Designing a minibinder against the archaeal protein Alba

The target is the DNA/RNA-binding protein Alba from a Thermoprotei archaeon: MSAAIVRVGKKPVSRYINLCLVFFHSGYDVVRIRARGSRIPKAIEIAERVRKYFMRNVLIEKVEIGSDMITMHGGIPRRISTIIITLRRGE

The starting design is a minibinder of 67 residues: DEISEEDLKEVKKYIKENPGTEFSKLLKKYVEKLEKGEVDYELLKQLAIVILREGGPEMLKILKKVI

Backbone model:
Amino acid sequence: MSAAIVRVGKKPVSRYINLCLVFFHSGYDVVRIRARGSRIPKAIEIAERVRKYFMRNVLIEKVEIGSDMITMHGGIPRRISTIIITLRRGE
Amino acid sequence: DEISEEDLKEVKKYIKENPGTEFSKLLKKYVEKLEKGEVDYELLKQLAIVILREGGPEMLKILKKVI
Repeated sequence: MSAAIVRVGKKPVSRYINLCLVFFHSGYDVVRIRARGSRIPKAIEIAERVRKYFMRNVLIEKVEIGSDMITMHGGIPRRISTIIITLRRGE
Repeated sequence: DEISEEDLKEVKKYIKENPGTEFSKLLKKYVEKLEKGEVDYELLKQLAIVILREGGPEMLKILKKVI
């Protein structure tokens, strides 16, 4: 089964935690949590709380940090940091 | 984009109050590069990994100030 994707936005952390849990209980073995810029700490919090408080059999399989080039209204490209945290359900 | 003077002071206070922890050592290097206008993505990754392994609302709060 392919990985489920959770794109972190403005909703509370609890909603994204619940979304991860729904994906795992629906049969996904892997959930990838993605965030950009100021939302990177939020992605870290979601992953930490899923593993620590809700599903102790979930592993942090991979952490990827990078950047994207984005062009804001008005034209000068800027780099924005990105994160992907890959959670894998264990046994 | 830019760390505020207030946030920078709080981050430096945290580093001073938590000398010798893995997070604080990485954070110091990361902030030194930020002060030179450089975002070190490998250091940011290592900061994220420490928080994920050890947990802690204080480390997350500090990370929010430097991002």

The site spans an Alba helix and the strands beside it. The helix presents nonpolar Ile40, Pro41 and Ile44, followed by charged Glu45, Glu48 and Arg51, while the strands contribute Ile60, Val63, Ile65 and Ser81. The binder meets this surface mainly with its third and fourth helices.

All structures and binding changes here come from computation, not from lab measurements. Each candidate is built from the best design so far, the parent, and compared with it.

The first candidate changes arginine 53, in the binder's third helix, to glutamate, and computed binding goes down sharply. Arg53 only grazes target Arg51, and the candidate cannot be placed on Alba with confidence. The charge reversal may be unfavorable near target Glu48, but the contacts do not explain so large a loss.

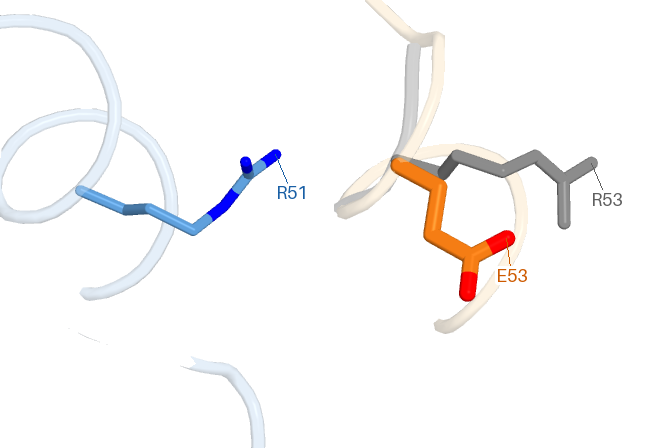
Arginine 53 to glutamate near target Arg51, with the old side chain gray, the new one orange and target residues blue. These views use one predicted model apiece and draw its polar contacts as dashes; the description keeps to bonds found in a majority of the models.

Changing isoleucine 67, at the binder's C terminus, to valine is predicted to be strongly advantageous. Both side chains rest against target Ile40 and Pro41, and binder Lys64 gains a salt bridge to target Glu45. Valine is one carbon smaller, which may let this end of the binder settle more comfortably. This candidate becomes the parent.

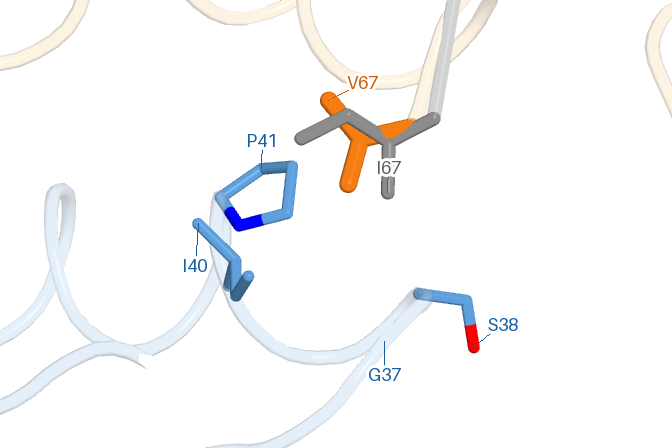
Isoleucine 67 to valine, with target Gly37, Ser38, Ile40 and Pro41.

Leucine 63 to isoleucine, in the fourth helix, sends computed binding far down. The residue still meets target Pro41, but binder Leu60 loses its contact with that proline, and binder Gly56 loses its backbone hydrogen bond to target Glu48. Moving the side chain's branch closer to the backbone may shift how the helix sits.

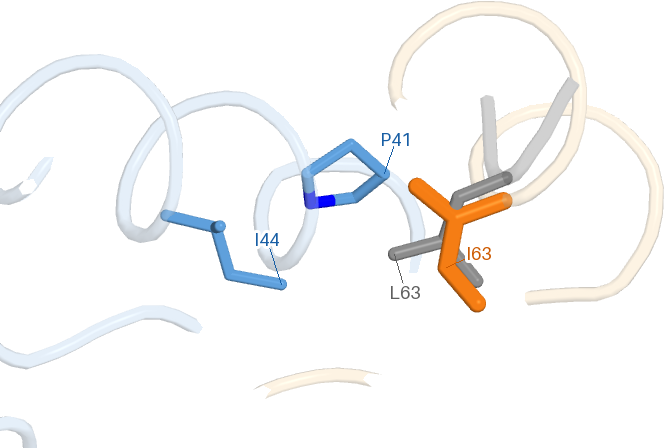
Leucine 63 to isoleucine, beside target Pro41 and Ile44.

Two substitutions in the third helix, isoleucine 49 to valine and leucine 52 to valine, are together predicted to be severely damaging. In the parent, Ile49 touches target Val63, while Leu52 lies against target Ile44, Ala47, Glu48 and Ile60. No reliable complex emerges for the candidate, perhaps because shortening both side chains leaves this patch underfilled.

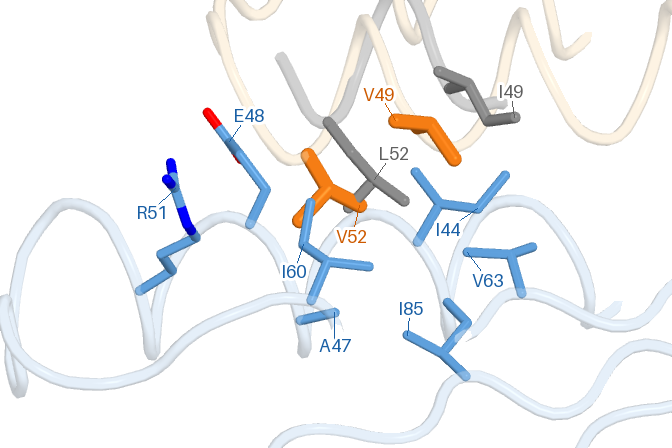
Isoleucine 49 and leucine 52 to valine, with target residues including Ile44, Ile60 and Val63.

With tyrosine 41 changed to aspartate and lysine 64 to histidine, computed binding goes up. On the third helix, Tyr41 spreads across target Ile65, Gly66, Ser67 and Ser81, whereas the smaller Asp41 touches Ile65 and hydrogen bonds to Ser81. On the fourth, His64 stays against target Pro41 but gives up the salt bridge to Glu45. The new hydrogen bond may help, though this pair alone cannot assign credit. Both substitutions pass into the new parent.

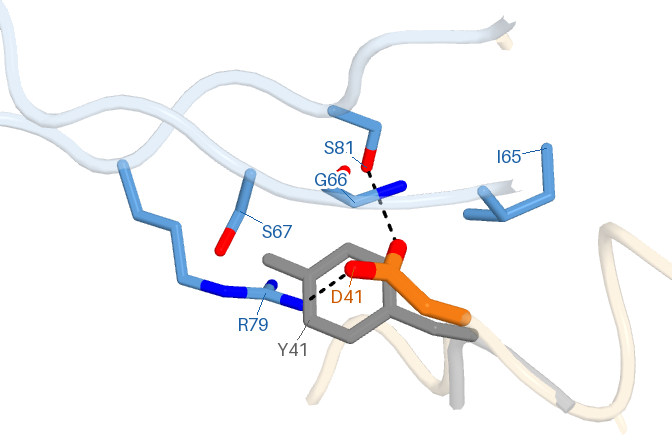
Tyrosine 41 to aspartate, with target Ile65, Gly66, Ser67 and Ser81.

The next candidate changes lysine 45 to leucine and histidine 64 back to lysine, which is predicted to be damaging. Leu45, in the third helix, touches target Val63 and Ile65 just as the lysine does, and Lys64 recovers its salt bridge to target Glu45. These contacts look reasonable and offer no clear cause for the decline.

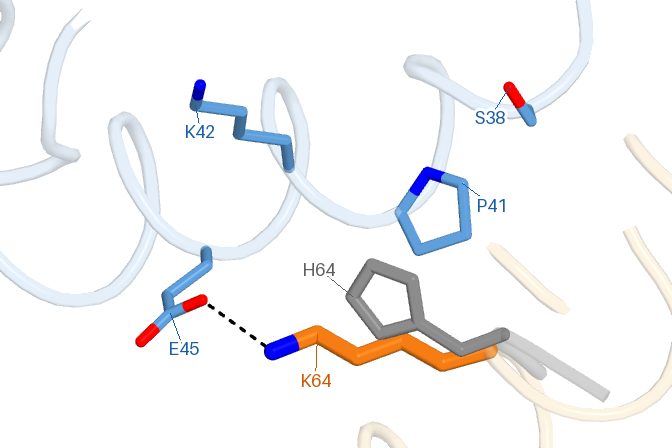
Histidine 64 to lysine, with target Ser38, Pro41, Lys42 and Glu45.

Aspartate 41 to glycine, paired with glycine 55 to asparagine, lowers computed binding. Gly41 loses the hydrogen bond to target Ser81 and hardly reaches Ile65. In the loop after the third helix, Asn55 turns a faint contact with target Glu48 into packing against Glu48 and Lys52. Either change could be costly, since glycine tends to weaken helices but often suits turns.

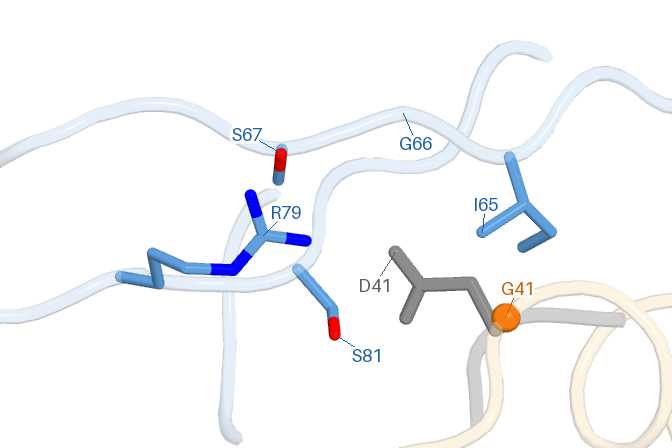
Aspartate 41 to glycine, with target Ile65, Gly66, Ser67 and Ser81.

Lysine 45 to tryptophan is predicted to be damaging. Trp45 keeps the contacts with target Val63 and Ile65 and adds a hydrogen bond to the Val63 backbone, but binder Leu52 loses touch with target Ala47. The large ring may gain its local interaction at the expense of the fit farther along the helix.

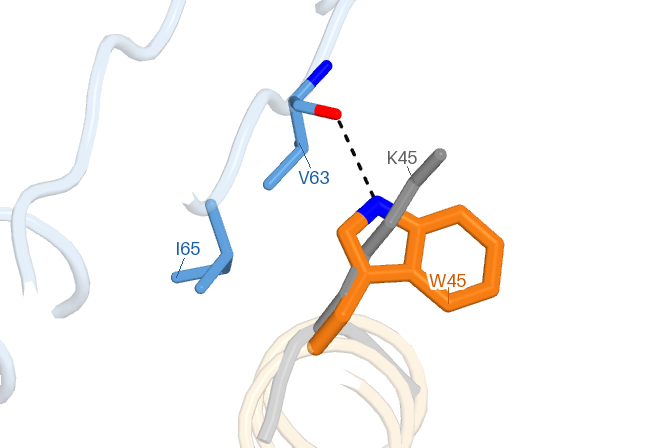
Lysine 45 to tryptophan, beside target Val63 and Ile65.

Computed binding falls steeply when alanine 48 becomes tryptophan and isoleucine 51 becomes histidine. Both original residues face target Ile44 from the third helix, and the candidate has no dependable bound arrangement. A bulky ring in place of a methyl group could crowd the interface, and polar histidine may be a poor partner for the target's isoleucine.

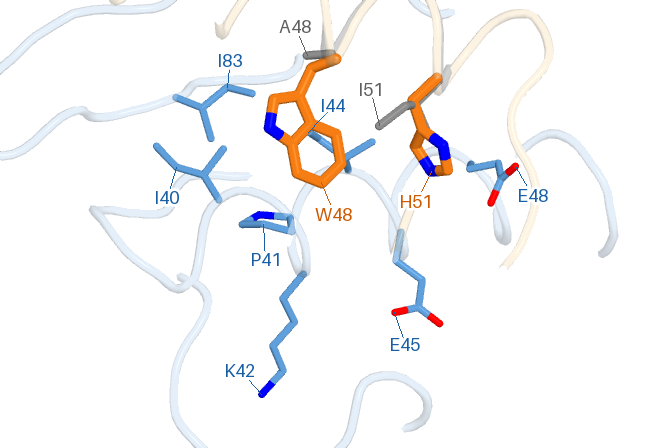
Alanine 48 to tryptophan and isoleucine 51 to histidine, laid onto the parent's pose near target Pro41, Ile44 and Glu48.

Leucine 52 to valine, this time alone, is predicted to be highly damaging. Val52 still reaches target Ile44, Ala47 and Ile60 but no longer Glu48. New backbone hydrogen bonds from binder positions 52 and 53 to target Arg51 do not compensate. Leucine's longer reach appears to matter, and this substitution could be enough to account for the earlier double valine result.

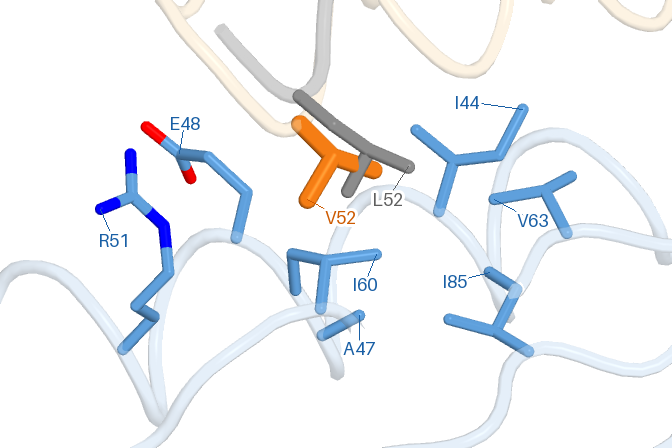
Leucine 52 to valine, with target Ile44, Ala47, Glu48, Arg51 and Ile60.

In the fourth helix, leucine 60 to phenylalanine and leucine 63 to arginine together bring computed binding down. The parent's Leu60 lies against target Ile44 and Glu45, and its Leu63 against Pro41. Neither replacement holds a consistent contact, and the binder docks differently. A rigid ring and a long charged chain, taken together, seem unable to reproduce the leucines' fit.

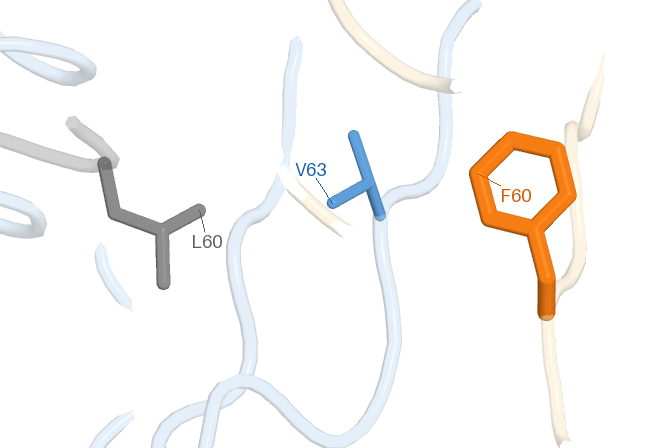
Leucine 60 to phenylalanine, with the parent laid onto the new pose and target Val63 drawn.

Alanine 48 to phenylalanine is predicted to be severely damaging. Where the parent sets a methyl group against target Ile44, the candidate yields no trustworthy complex. Binder Ile51 is unchanged here, so a large ring at position 48 is disruptive by itself, probably because it holds the two surfaces apart.

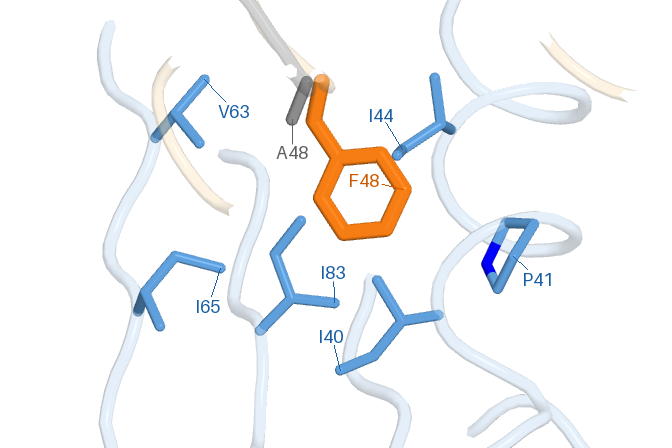
Alanine 48 to phenylalanine, laid onto the parent's pose near target Ile44, Val63, Ile65 and Ile83.

When lysine 45 becomes methionine, computed binding goes down a long way. Lys45 touches both target Val63 and Ile65, while Met45 retains only Ile65. Lysine's carbon chain already supplies nonpolar packing, and its charged tip may contribute something that the contacts do not reveal.

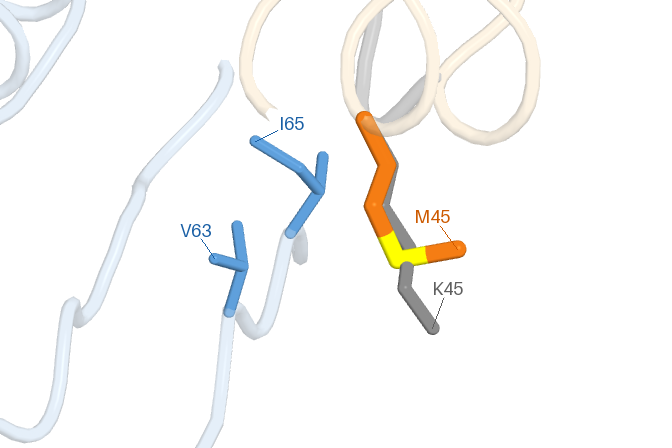
Lysine 45 to methionine, beside target Val63 and Ile65.

Alanine 48 to valine also produces a large drop in computed binding. Val48 keeps target Ile44 and adds Val63 and Ile83, but other binder residues lose ground: Asp41 its hydrogen bond to target Ser81, Ile49 its contact with Val63, and Leu52 its contact with Ala47. Even two extra methyl groups appear to wedge the helix away from Alba.

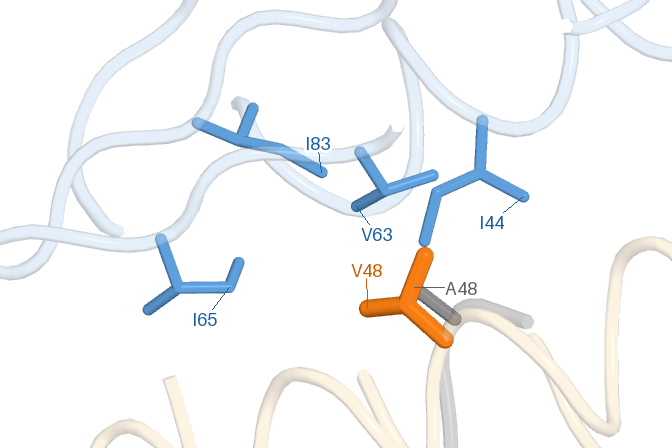
Alanine 48 to valine, among target Ile44, Val63, Ile65 and Ile83.

On its own, histidine 64 to lysine is predicted to be tolerated, with binding about level, and the parent stays. Both residues touch target Pro41, and lysine's salt bridge to Glu45 brings no evident benefit. This clarifies two earlier pairs: tyrosine 41 to aspartate probably drives the gain in one, and lysine 45 to leucine the loss in the other.

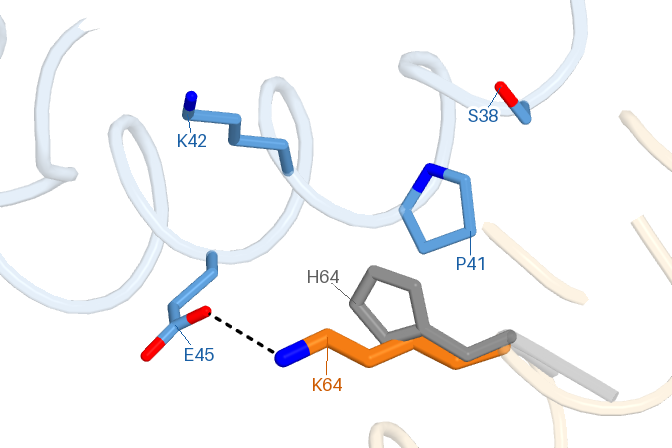
Histidine 64 to lysine, near target Pro41, Lys42 and Glu45.

Two loop substitutions, aspartate 1 to asparagine and valine 39 to alanine, leave computed binding essentially unchanged. Neutral Asn1 loses the salt bridge to target Arg78, while position 39 trades a glancing contact with target Ser81 for one with Arg79. These peripheral interactions seem to count for little, and neither substitution is kept.

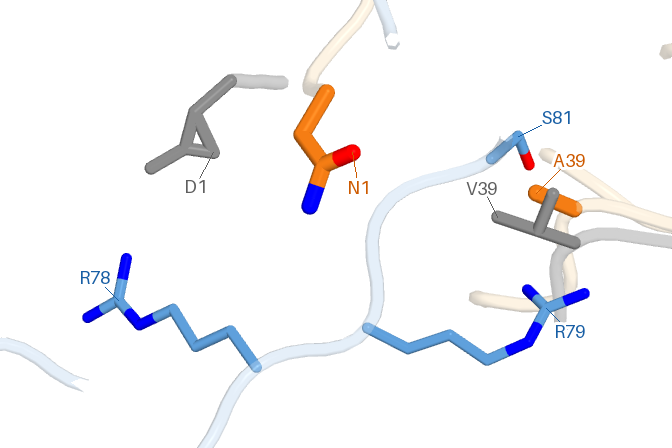
Aspartate 1 to asparagine and valine 39 to alanine, with target Arg78, Arg79 and Ser81.

Valine 67 to histidine is predicted to be very damaging. His67 remains against target Ile40 and Pro41 and even adds a hydrogen bond to the backbone of target Gly37. Since valine also outperforms isoleucine here, this spot seems to favor a compact nonpolar side chain.

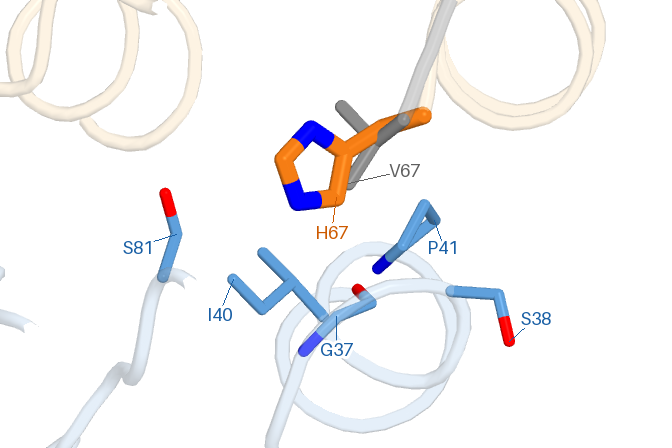
Valine 67 to histidine, with target Gly37, Ser38, Ile40 and Pro41.

Computed binding goes down with glycine 56 changed to lysine and leucine 60 to histidine. In the loop, Lys56 loses glycine's backbone hydrogen bond to target Glu48 and only brushes that residue. His60 keeps the contacts with target Ile44 and Glu45 and makes its own hydrogen bond to Glu48. The cost could lie in a reshaped loop, a polar ring against the target's isoleucine, or both.

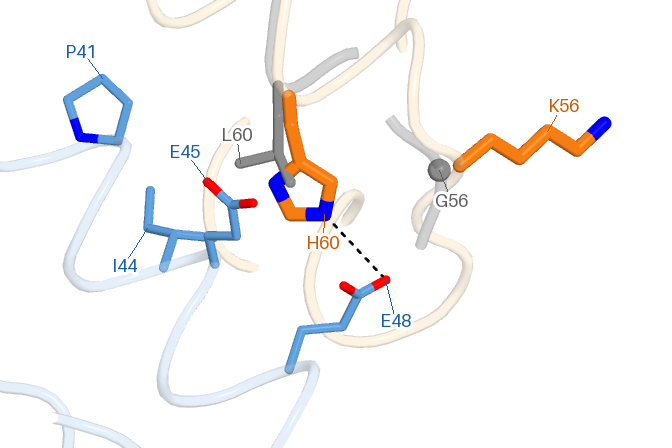
Glycine 56 to lysine and leucine 60 to histidine, with target Pro41, Ile44, Glu45 and Glu48.

Leucine 34 to lysine, combined with aspartate 41 to lysine, is predicted to be advantageous. Position 34, in the second helix, has no lasting contact with Alba before or after. Lys41 gives up the hydrogen bond to target Ser81 and lies along Ile65 and Gly66. Its longer carbon chain may suit that strand, although an indirect effect of Lys34 is also possible. Both substitutions are kept.

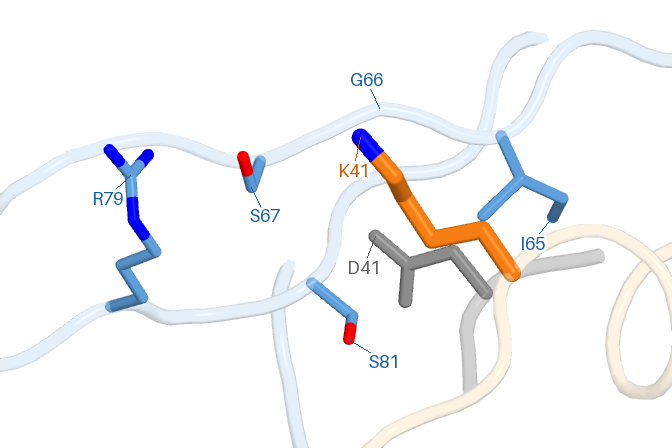
Aspartate 41 to lysine, with target Ile65, Gly66, Ser67 and Ser81.

That candidate is the best design overall, with a confidently modelled interface and computed binding far above that of the start. It carries Lys34, Lys41, His64 and Val67: DEISEEDLKEVKKYIKENPGTEFSKLLKKYVEKKEKGEVDKELLKQLAIVILREGGPEMLKILHKVV

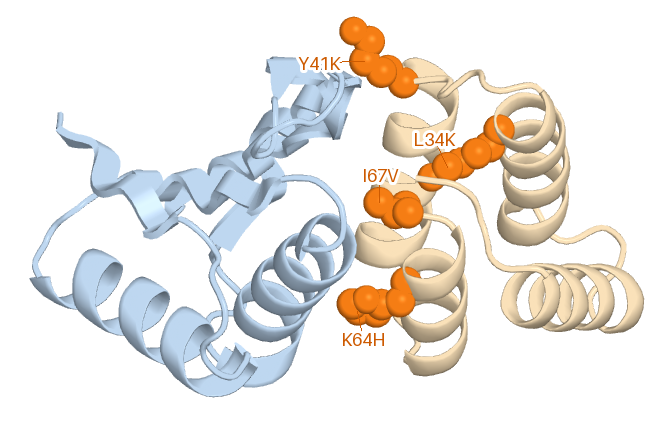
The final complex, with Alba pale blue, the binder pale orange and side chains that differ from the start as orange spheres.

The predictions favor a binder that covers Alba's nonpolar patch with closely sized side chains. On the third helix, that means a small Ala48 and nonpolar Ile51 against target Ile44, Ile49 against target Val63, and Leu52 reaching across target Ile44, Ala47, Glu48 and Ile60. Farther along the binder, Leu60, Leu63 and a compact Val67 cover the target helix around Pro41. The evidence is most direct for binder positions 48, 52, 63 and 67, each of which is varied alone.

Along the target strand bearing Val63 and Ile65, the predictions favor lysine at binder position 45 over leucine, methionine or tryptophan. Position 41 accepts either charge, with aspartate and lysine each appearing in an improved design. Position 64 takes histidine or lysine, and the salt bridges to target Glu45 and Arg78 look dispensable.

The changes to avoid, by the same predictions, are added bulk at binder position 48, branching next to the backbone at 52 or 63, larger residues at 67 and glutamate at 53. The loop glycines at 55 and 56 are probably worth keeping, though each is changed only alongside another substitution. An extra hydrogen bond or contact is no assurance of better computed binding on this target, where preserving the fit of the neighboring residues appears to matter more.